# Reading an Interface One Change at a Time: A Nanobody on an Hsp20 Domain

The target is an Hsp20/alpha crystallin family protein from Rhodobacterales, possibly one domain of a longer chain. Proteins of this family are small heat shock proteins, chaperones that help keep damaged proteins from clumping.

The surface that the binder covers is mostly small and flat. Strand residues G48, A49, A66, G67, S68 and S70 offer little side chain to hold, but they leave backbone within reach. Larger features stand around them: the aromatic W69, the ring of H77, a greasy patch made by A79, L80 and P81, and the negative charge of D86. S47 lies in a loop at one edge.

Target sequence: MKDEAELCRDWVEIHEESGGDVMVFRPSSDILPPSRRVRRRLELASSGAATGKAAGPNDAPVAESAGSWSREGRTLHVALPGWSGDYDISELTDDRLVLKKR

The binder is a nanobody, numbered here straight along its chain. Three loops can reach the target: CDR1 (around position 32), CDR2 (around 52 to 57) and CDR3 (around 99 to 106).

Starting binder sequence: EVQLVESGGGLVQPGGSLRLSCAASGRTDSLNMMAWFRQAPGQEREFVAGILWFGGQTLYADSVRGRFTNSRDNSKNTLYLQMNSLRAEDTAVYYCAAPKKPVILSNIKSSDFDYWGQGTLVTVSS

Predicted starting complex, target first:
């Protein structure tokens, strides 16, 4: 319950640090380096809703898909197109989330 | 294990209202959402309304949006469906359901749900 507040954010994937089954995220509020590729975004809401986002007009994020998530210990269960799976939470801090797909 | 029991079905005239209840028992602390489905004779079960277990966010099929209201009594582990402005096409057996794992919300399918009640009949007829 207490740790879920840190997880409930609008996360931006840092594809430069991601690879294989490992995905690295920073909060959308962070200043991020420019990228030629659109960064995927994953919003996890405290309600249990999950939203996948894409770039819209003027690079503003636009919700692309809707799903849900739950957490069991250090396991994150996500049901969302393009993101579905069970993940290990390898790292969770106030400015960083690292997931490893099982 | 989770047990689901529906109640509140009956006969009502078009334009009328009914309130369905679904009592959940067992390992309800592991639930992430509950939903209502309905099945008319000769048709497949279709999603009607859902509610995310935490935070109470509600979801509706387009056919019922604005007429049906989903709600939950956290203290009783009970899901309600308030059905207003009922129409003949709302006639169906209504089922309460819950999944074991999170489900995709943009395309909610009965195959994603694991726990089912036995259903309660709603008949809308003049």
């Amino acid at each position: 319950m207490k740790d879920e507040a840190e997880l409930c954010r609008d996360w931006v994937e840092i594809h430069e640090e991601s690879g294989g089954d490992v995905m690295v995220f920073r909060p959308s509020s962070d200043i991020l380096p420019p990228s030629r590729r659109v960064r995927r975004r994953l919003e996890l809401a405290s309600s249990g809703a999950a939203t996948g986002k894409a770039a819209g007009p003027n690079d503003a994020p636009v919700a692309e898909s809707a799903g849900s998530w739950s957490r069991e210990g250090r396991t994150l269960h996500v049901a969302l197109p393009g993101w579905s799976g069970d993940y290990d939470i390898s790292e969770l801090t106030d400015d960083r989330l690292v997931l490893k797909k099982r | 294990e989770v047990q689901l029991v529906e109640s509140g079905g009956g006969l009502v005239q078009p334009g009328g209202s009914l309130r369905l209840s679904c009592a959940a028992s067992g390992r309800t602390d592991s639930l992430n959402m509950m939903a209502w489905f309905r099945q008319a004779p000769g048709q497949e079960r279709e999603f009607v309304a859902g509610i995310l277990w935490f935070g109470g966010q509600t979801l509706y099929a387009d056919s019922v949006r604005g007429r049906f209201t989903n709600s939950r009594d956290n203290s009783k582990n009970t899901l309600y469906l308030q059905m207003n402005s009922l129409r003949a096409e709302d006639t169906a057996v209504y089922y309460c359901a819950a999944p074991k794992k999170p489900v995709i919300l943009s395309n909610i399918k009965s195959s994603d749900f694991d726990y089912w009640g036995q259903g309660t009949l709603v008949t809308v007829s003049s």

At the start, CDR3 does most of the work. Binder V103 pairs backbone to backbone with target S68, and binder L105 and S106 do the same with target A66. Binder K101 forms a salt bridge with target D86. P102, I104 and L105 supply greasy contact, and from CDR2, L52 and Q57 reach the S47 edge.

Nothing here was tested at the bench: the structures and the effects on binding are all a model's computations. Each mutant below is compared with the running best, and it is worth guessing each result before reading on.

## L to I at position 52

Binder L52, in CDR2, rests against target S47, G48 and A49 in the starting design. This mutant replaces it with isoleucine, a side chain of the same size and greasiness but a different shape.

Were the binder to take on L to I at position 52, the predicted result would be a large loss of binding. The starting design remains the running best. The model finds no placement of the mutant that it trusts, so the new contacts can't be read. Since size and greasiness are unchanged, the shape of the side chain is the likelier cause.

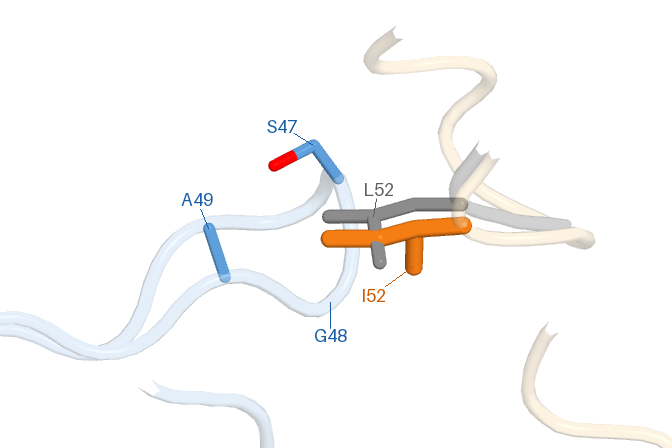
Close-up of L to I at position 52, with the old side chain in gray, the new one in orange and target residues S47, G48 and A49 in blue. These views use one predicted model apiece and draw its polar contacts as dashes; the discussion ignores those that don't recur across predictions.

## L to H at position 52, with I to Q at position 104

Two changes arrive together. L52 still covers target S47, G48 and A49. Binder I104, in CDR3, sits on the greasy patch of target A79, L80 and P81. Both are replaced by polar side chains.

Incorporating L to H at position 52 and I to Q at position 104 is predicted to reduce affinity greatly, and the pair is dropped. Again no trustworthy placement emerges. Putting polar groups where greasy ones were buried probably costs binding, but this mutant can't say which change does more of the harm.

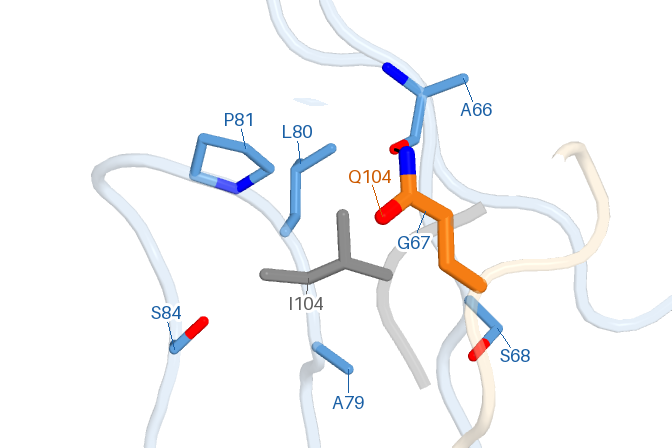
Close-up of I to Q at position 104, with target residues including A66, A79, L80 and P81.

## Q to Y at position 57, with K to R at position 101

Binder Q57, in CDR2, makes a hydrogen bond to target S47. Binder K101, in CDR3, holds target D86 through a salt bridge. The mutant puts an aromatic ring at 57 and exchanges one positive charge for another at 101.

With Q to Y at position 57 and K to R at position 101, binding comes out stronger than for the starting design, by the model's prediction. Both changes are carried forward. Y57 has only a light touch on S47 in place of the hydrogen bond, while R101 keeps the salt bridge with D86. The contacts don't explain the gain, and the two changes can't be credited separately.

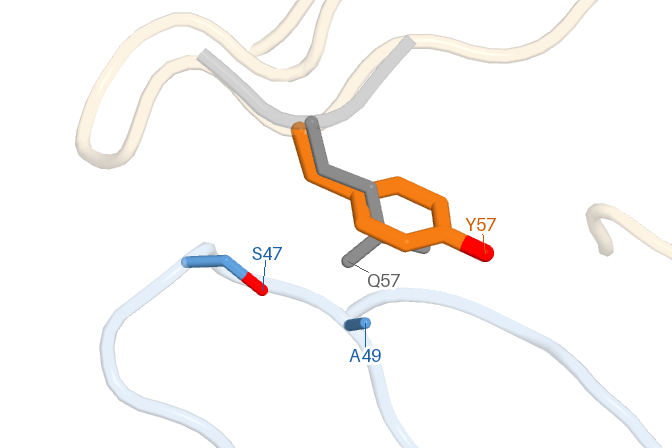
Close-up of Q to Y at position 57, with target residues S47 and A49.

## L to V at position 52

The running best now carries Y57 and R101. In it, binder L52 covers target S47, G48 and A49 and also reaches S68. Valine is greasy too, but one carbon shorter.

Were the binder to take on L to V at position 52, the model would expect a large loss of binding. The running best is unchanged. No reliable placement is found for this mutant either. Valine has less greasy surface to offer, and like isoleucine it branches close to the backbone, so size, shape or both may be at fault.

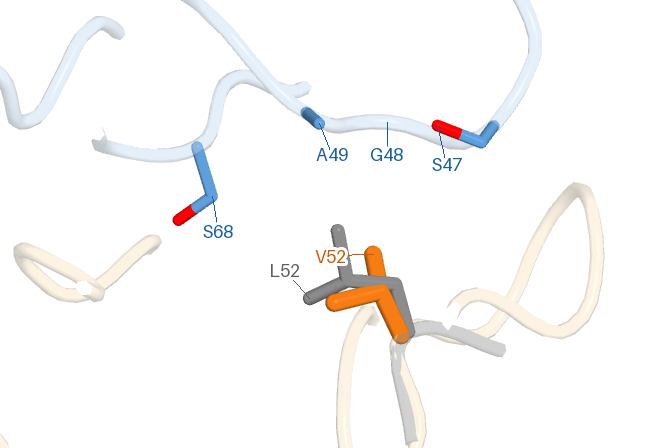
Close-up of L to V at position 52, with target residues S47, G48, A49 and S68.

## Y to K at position 57

Binder Y57 touches target S47 only lightly. This mutant trades its ring for a long, flexible, positively charged chain.

Incorporating Y to K at position 57 is predicted to reduce affinity, so tyrosine stays. The lysine grazes target A49 instead of S47. Its charge finds no partner in the modelled contacts, and a small greasy alanine has nothing to offer it, which may be why the ring does better.

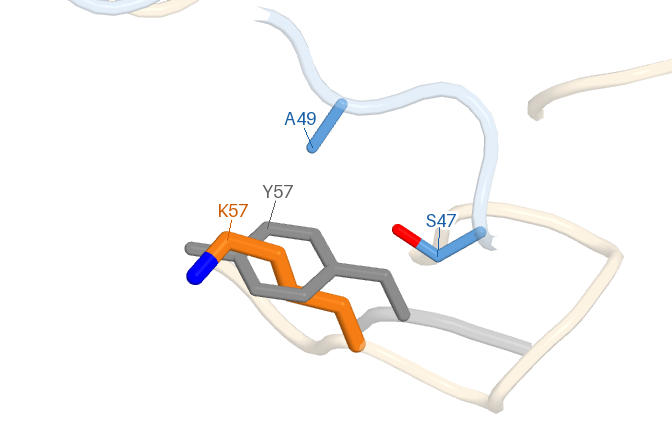
Close-up of Y to K at position 57, with target residues S47 and A49.

## N to F at position 32

Binder N32, in CDR1, has no lasting contact with the target in the running best. The mutant exchanges this small polar side chain for a large aromatic one.

With N to F at position 32, binding comes out stronger than for the running best, according to the model. F32 is carried forward. Yet the new ring has no lasting contact with the target in this model either, so the contacts leave the gain unexplained.

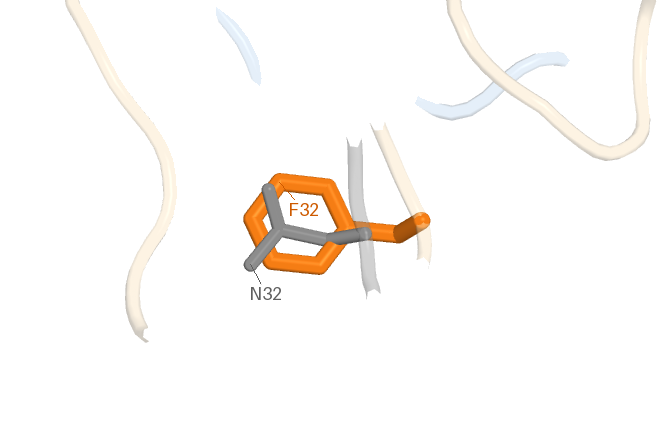
Close-up of N to F at position 32; no target residue is close enough to be drawn.

## P to A at position 99

Binder P99 lies near the start of CDR3 and makes no lasting contact with the target. Alanine is smaller, and it lacks the ring that makes proline rigid.

Were the binder to take on P to A at position 99, the predicted result would be an improvement in binding. A99 joins the running best, alongside F32, Y57 and R101. A99 itself still has no lasting contact, but further along the loop, binder S106 now presses against target A66. Perhaps a less rigid loop settles better on the strand, though that is only an inference.

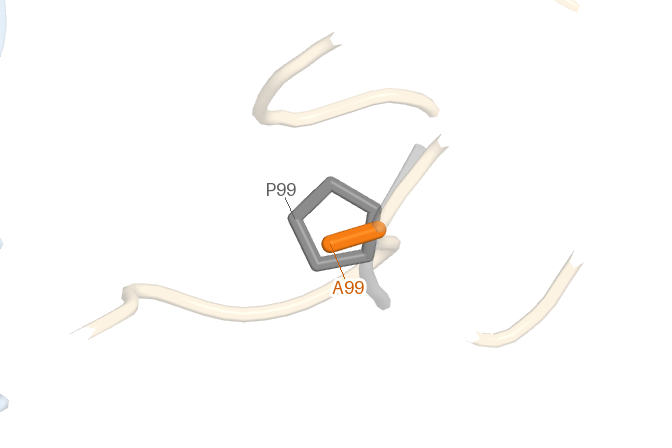
Close-up of P to A at position 99; no target residue is close enough to be drawn.

## P to I at position 102

Binder P102, in CDR3, lies over target S68, W69, S70 and H77, a stretch with two aromatic side chains. Isoleucine is larger and more flexible.

Incorporating P to I at position 102 is predicted to reduce affinity, and proline is kept. The isoleucine holds all four old contacts and adds V78 and A79. Elsewhere, though, contacts disappear: F32 comes away from target S70, L105 from S68, and R101 loses its salt bridge with D86. The local gain probably doesn't pay for those losses.

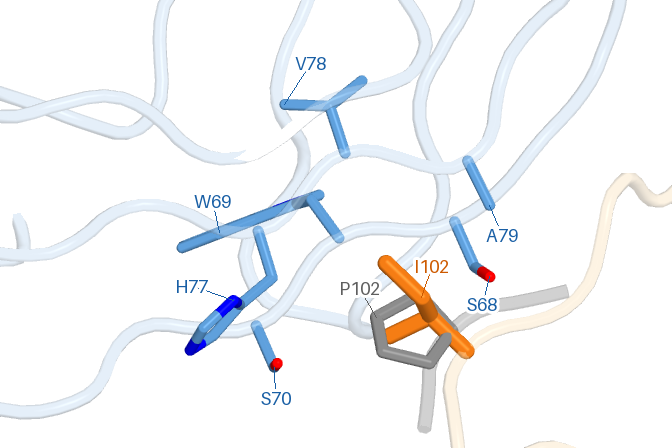
Close-up of P to I at position 102, with target residues including S68, W69, S70 and H77.

## F to Y at position 32

In the current running best, binder F32 does meet the target, lying against S68, W69 and S70. Tyrosine keeps the ring and adds one hydroxyl group.

With F to Y at position 32, binding comes out far weaker than for the running best, as the model predicts it. Phenylalanine stays. On paper the mutant looks richer: Y32 keeps all three packing contacts and its side chain gains hydrogen bonds to the backbone of target G48 and W69. The contacts therefore don't explain the loss. A polar group may be costly to bury here, but the model doesn't show that directly.

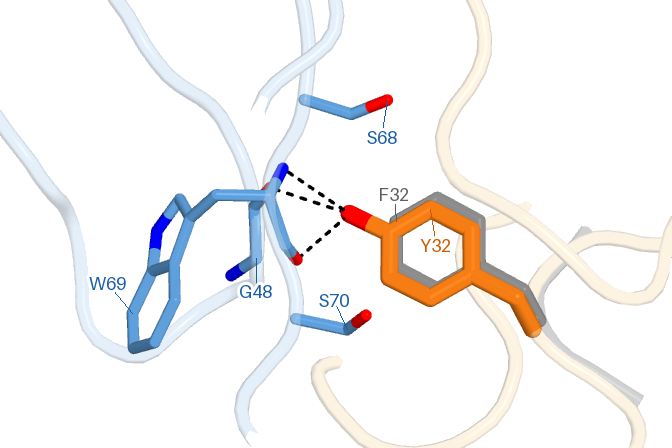
Close-up of F to Y at position 32, with target residues G48, S68, W69 and S70.

## G to A at position 55

Binder G55, in CDR2, comes only just within reach of target S47. Alanine adds a single methyl group.

Were the binder to take on G to A at position 55, the model would expect no real change in binding. The running best keeps its glycine. A55 now sits firmly against S47, and binder Y57 gains contact with S47 as well. Extra contact with this small loop residue seems to be worth little.

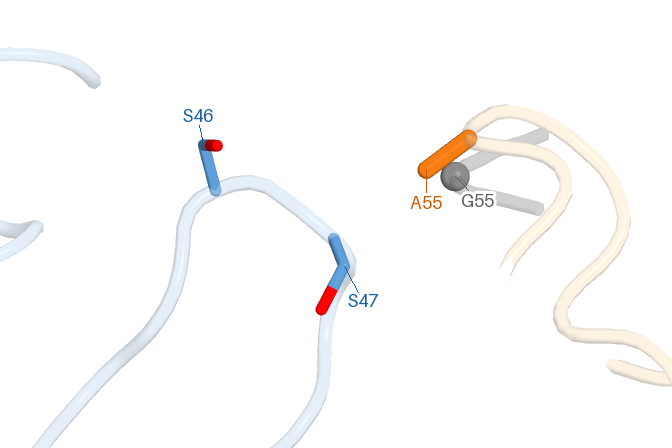
Close-up of G to A at position 55, with target residues S46 and S47.

## L to I at position 52, with F to N at position 54

Position 52 returns in a different background. Binder L52 now covers target G48 and A49, while its neighbor F54 has no lasting contact. The mutant changes both, 52 to isoleucine and 54 to a small polar asparagine.

Incorporating L to I at position 52 and F to N at position 54 is predicted to leave affinity about where it was. Neither change is kept. I52 holds G48 but gives up A49, N54 stays out of contact, and Y57 picks up S47. Isoleucine alone did great harm in the starting design. Here either the improved background or the change at 54 may be compensating, and this mutant can't tell them apart.

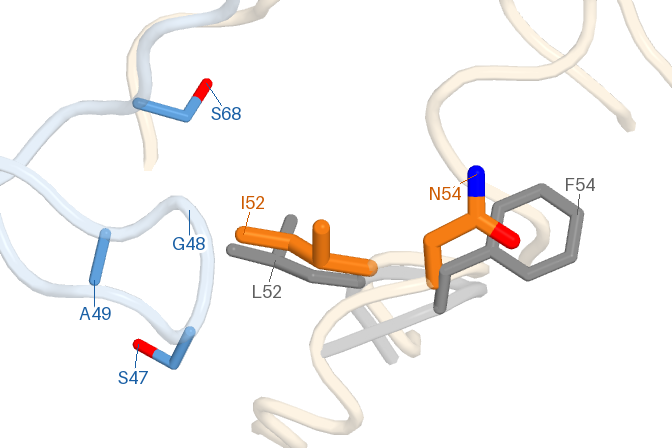
Close-up of L to I at position 52 with F to N at position 54, with target residues S47, G48, A49 and S68.

## I to L at position 104

Binder I104 rests on the greasy patch of target A79, L80 and P81. Leucine has the same size and greasiness, but it branches one carbon further from the backbone.

With I to L at position 104, binding comes out far weaker than for the running best in the model's prediction. Isoleucine stays. L104 touches the same three target residues, so the list of contacts offers no explanation. What differs is shape, which makes the fit against the patch a reasonable suspect.

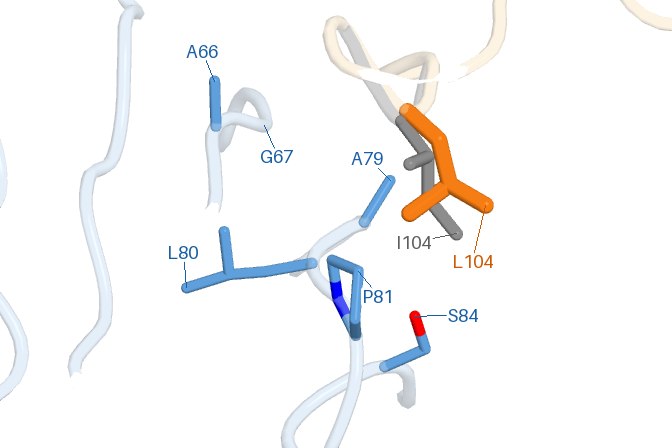
Close-up of I to L at position 104, with target residues including A79, L80 and P81.

## I to V at position 104

The same binder residue, on the same patch of A79, L80 and P81, now becomes valine. Valine is smaller than isoleucine but branches at the same point.

Were the binder to take on I to V at position 104, the predicted result would be no real change in binding. The running best stands. V104 keeps target A79 and P81 and lets go of L80. Read beside the leucine mutant, this suggests that branching close to the backbone matters more here than the last carbon.

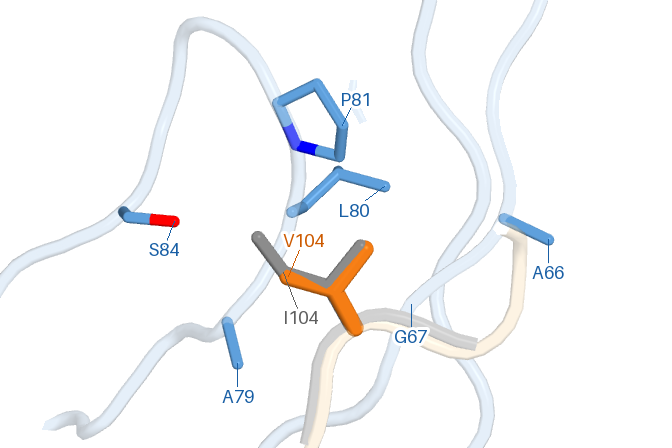
Close-up of I to V at position 104, with target residues including A79, L80 and P81.

## F to R at position 32

Binder F32 lies against target S68, W69 and S70. Arginine replaces the ring with a long, positively charged chain.

Incorporating F to R at position 32 is predicted to reduce affinity, and phenylalanine remains. R32 gains a salt bridge with target E72 and a hydrogen bond to S70, which it also packs against. But it gives up S68 and W69, and binder P102 loses its contact with S70. The new charge pairing probably doesn't make up for the lost greasy contact.

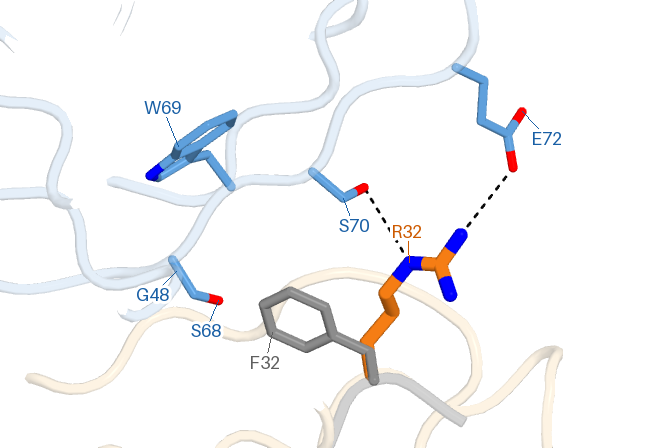
Close-up of F to R at position 32, with target residues including W69, S70 and E72.

## Y to F at position 57

In the running best, binder Y57 lies against target A49. Phenylalanine keeps the ring and drops the hydroxyl.

With Y to F at position 57, binding comes out about equal to the running best, again as a prediction. Tyrosine is retained. F57 rests on A49 just as tyrosine did, so the ring probably does the useful work and the hydroxyl adds little.

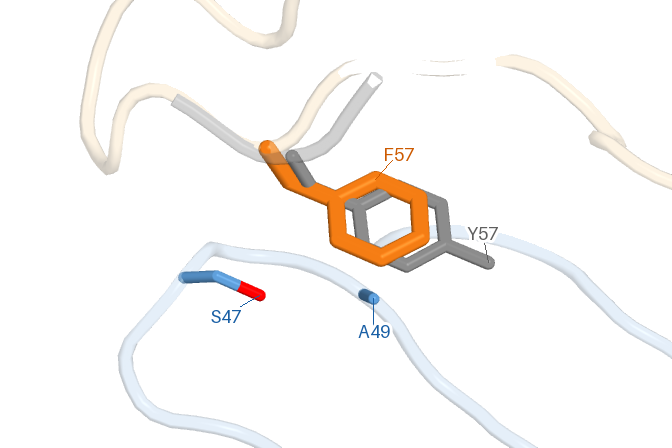
Close-up of Y to F at position 57, with target residues S47 and A49.

## P to F at position 102

Binder P102 covers target S68, W69, S70 and H77. Phenylalanine is much bulkier, and aromatic like two of the residues it would face.

Were the binder to take on P to F at position 102, the model would expect a large loss of binding. Proline stays. No dependable placement is found, so there are no new contacts to read. The ring is probably too big for the space that proline fills.

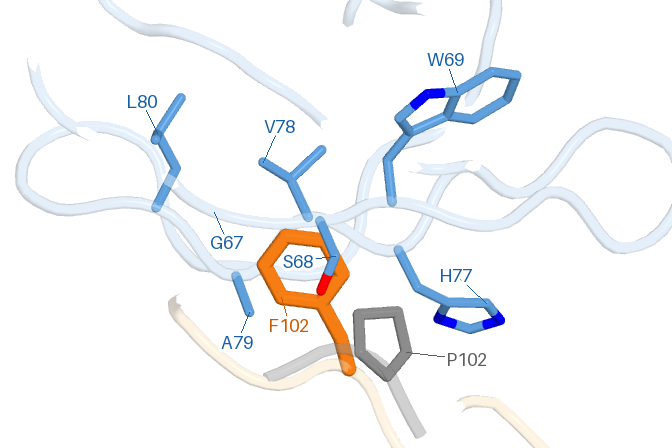
Close-up of P to F at position 102, laid onto the earlier design's pose, with target residues including S68, W69 and H77.

## S to W at position 106

Binder S106, near the end of the contacting stretch of CDR3, meets target A66 in three ways: backbone pairing, a side-chain hydrogen bond to the A66 backbone, and close packing. Tryptophan is the largest side chain there is.

Incorporating S to W at position 106 is predicted to reduce affinity greatly, and serine is kept. The model can't settle on a placement for the mutant. So much bulk probably can't fit where a small residue sits tight against the strand.

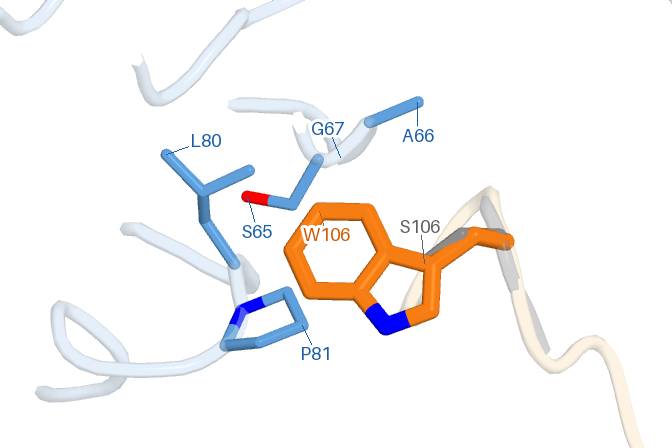
Close-up of S to W at position 106, laid onto the earlier design's pose, with target residues including A66, G67 and L80.

## The best design

The overall best is the mutant completed by P to A at position 99. It differs from the start by four changes: N to F at 32, Q to Y at 57, P to A at 99 and K to R at 101. Its predicted binding is far stronger than the starting design's, and the model is moderately sure of the interface.

Final binder sequence: EVQLVESGGGLVQPGGSLRLSCAASGRTDSLFMMAWFRQAPGQEREFVAGILWFGGYTLYADSVRGRFTNSRDNSKNTLYLQMNSLRAEDTAVYYCAAAKRPVILSNIKSSDFDYWGQGTLVTVSS

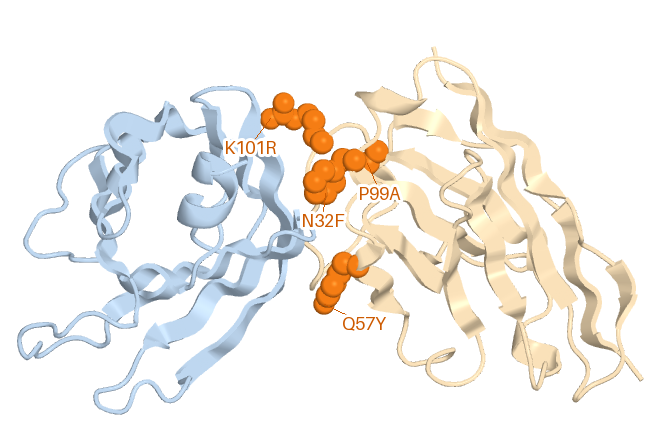
The whole final complex, with the target in pale blue, the binder in pale orange and the side chains that differ from the start as orange spheres.

## What this target wants from a binder

The predictions favor a CDR3 that lies along the target's strands, with binder V103 pairing to S68 and binder L105 and S106 pairing to A66. V103 and L105 were never varied, so their importance is read from contacts alone. At 106 a small side chain is favored, and tryptophan is one to avoid.

Position 102 faces W69 and H77, and compact proline is favored over isoleucine and phenylalanine. Position 104 needs a greasy side chain for A79, L80 and P81. Isoleucine and valine serve about equally, while leucine is much worse. Glutamine failed there too, but only in company with a change at 52.

Position 32 favors a plain aromatic ring against S68, W69 and S70. Asparagine, tyrosine and arginine all come out weaker, even when the last two gain polar contacts. Position 57 favors a ring near A49, with or without a hydroxyl, over lysine. Tyrosine's advantage over the original glutamine is less certain, because it arrived with the change at 101.

At position 52 leucine is the safe choice on G48 and A49. Valine and isoleucine alone were much worse, yet isoleucine was tolerated in the improved design beside asparagine at 54. At 101 a positive charge suits D86, though whether arginine beats lysine was never tested alone. At 99, away from the contacts, alanine is favored over proline.

The broader lesson is that a longer list of contacts doesn't guarantee stronger predicted binding. On this small, flat surface, the predictions favor side chains that fit closely and leave the backbone pairing undisturbed.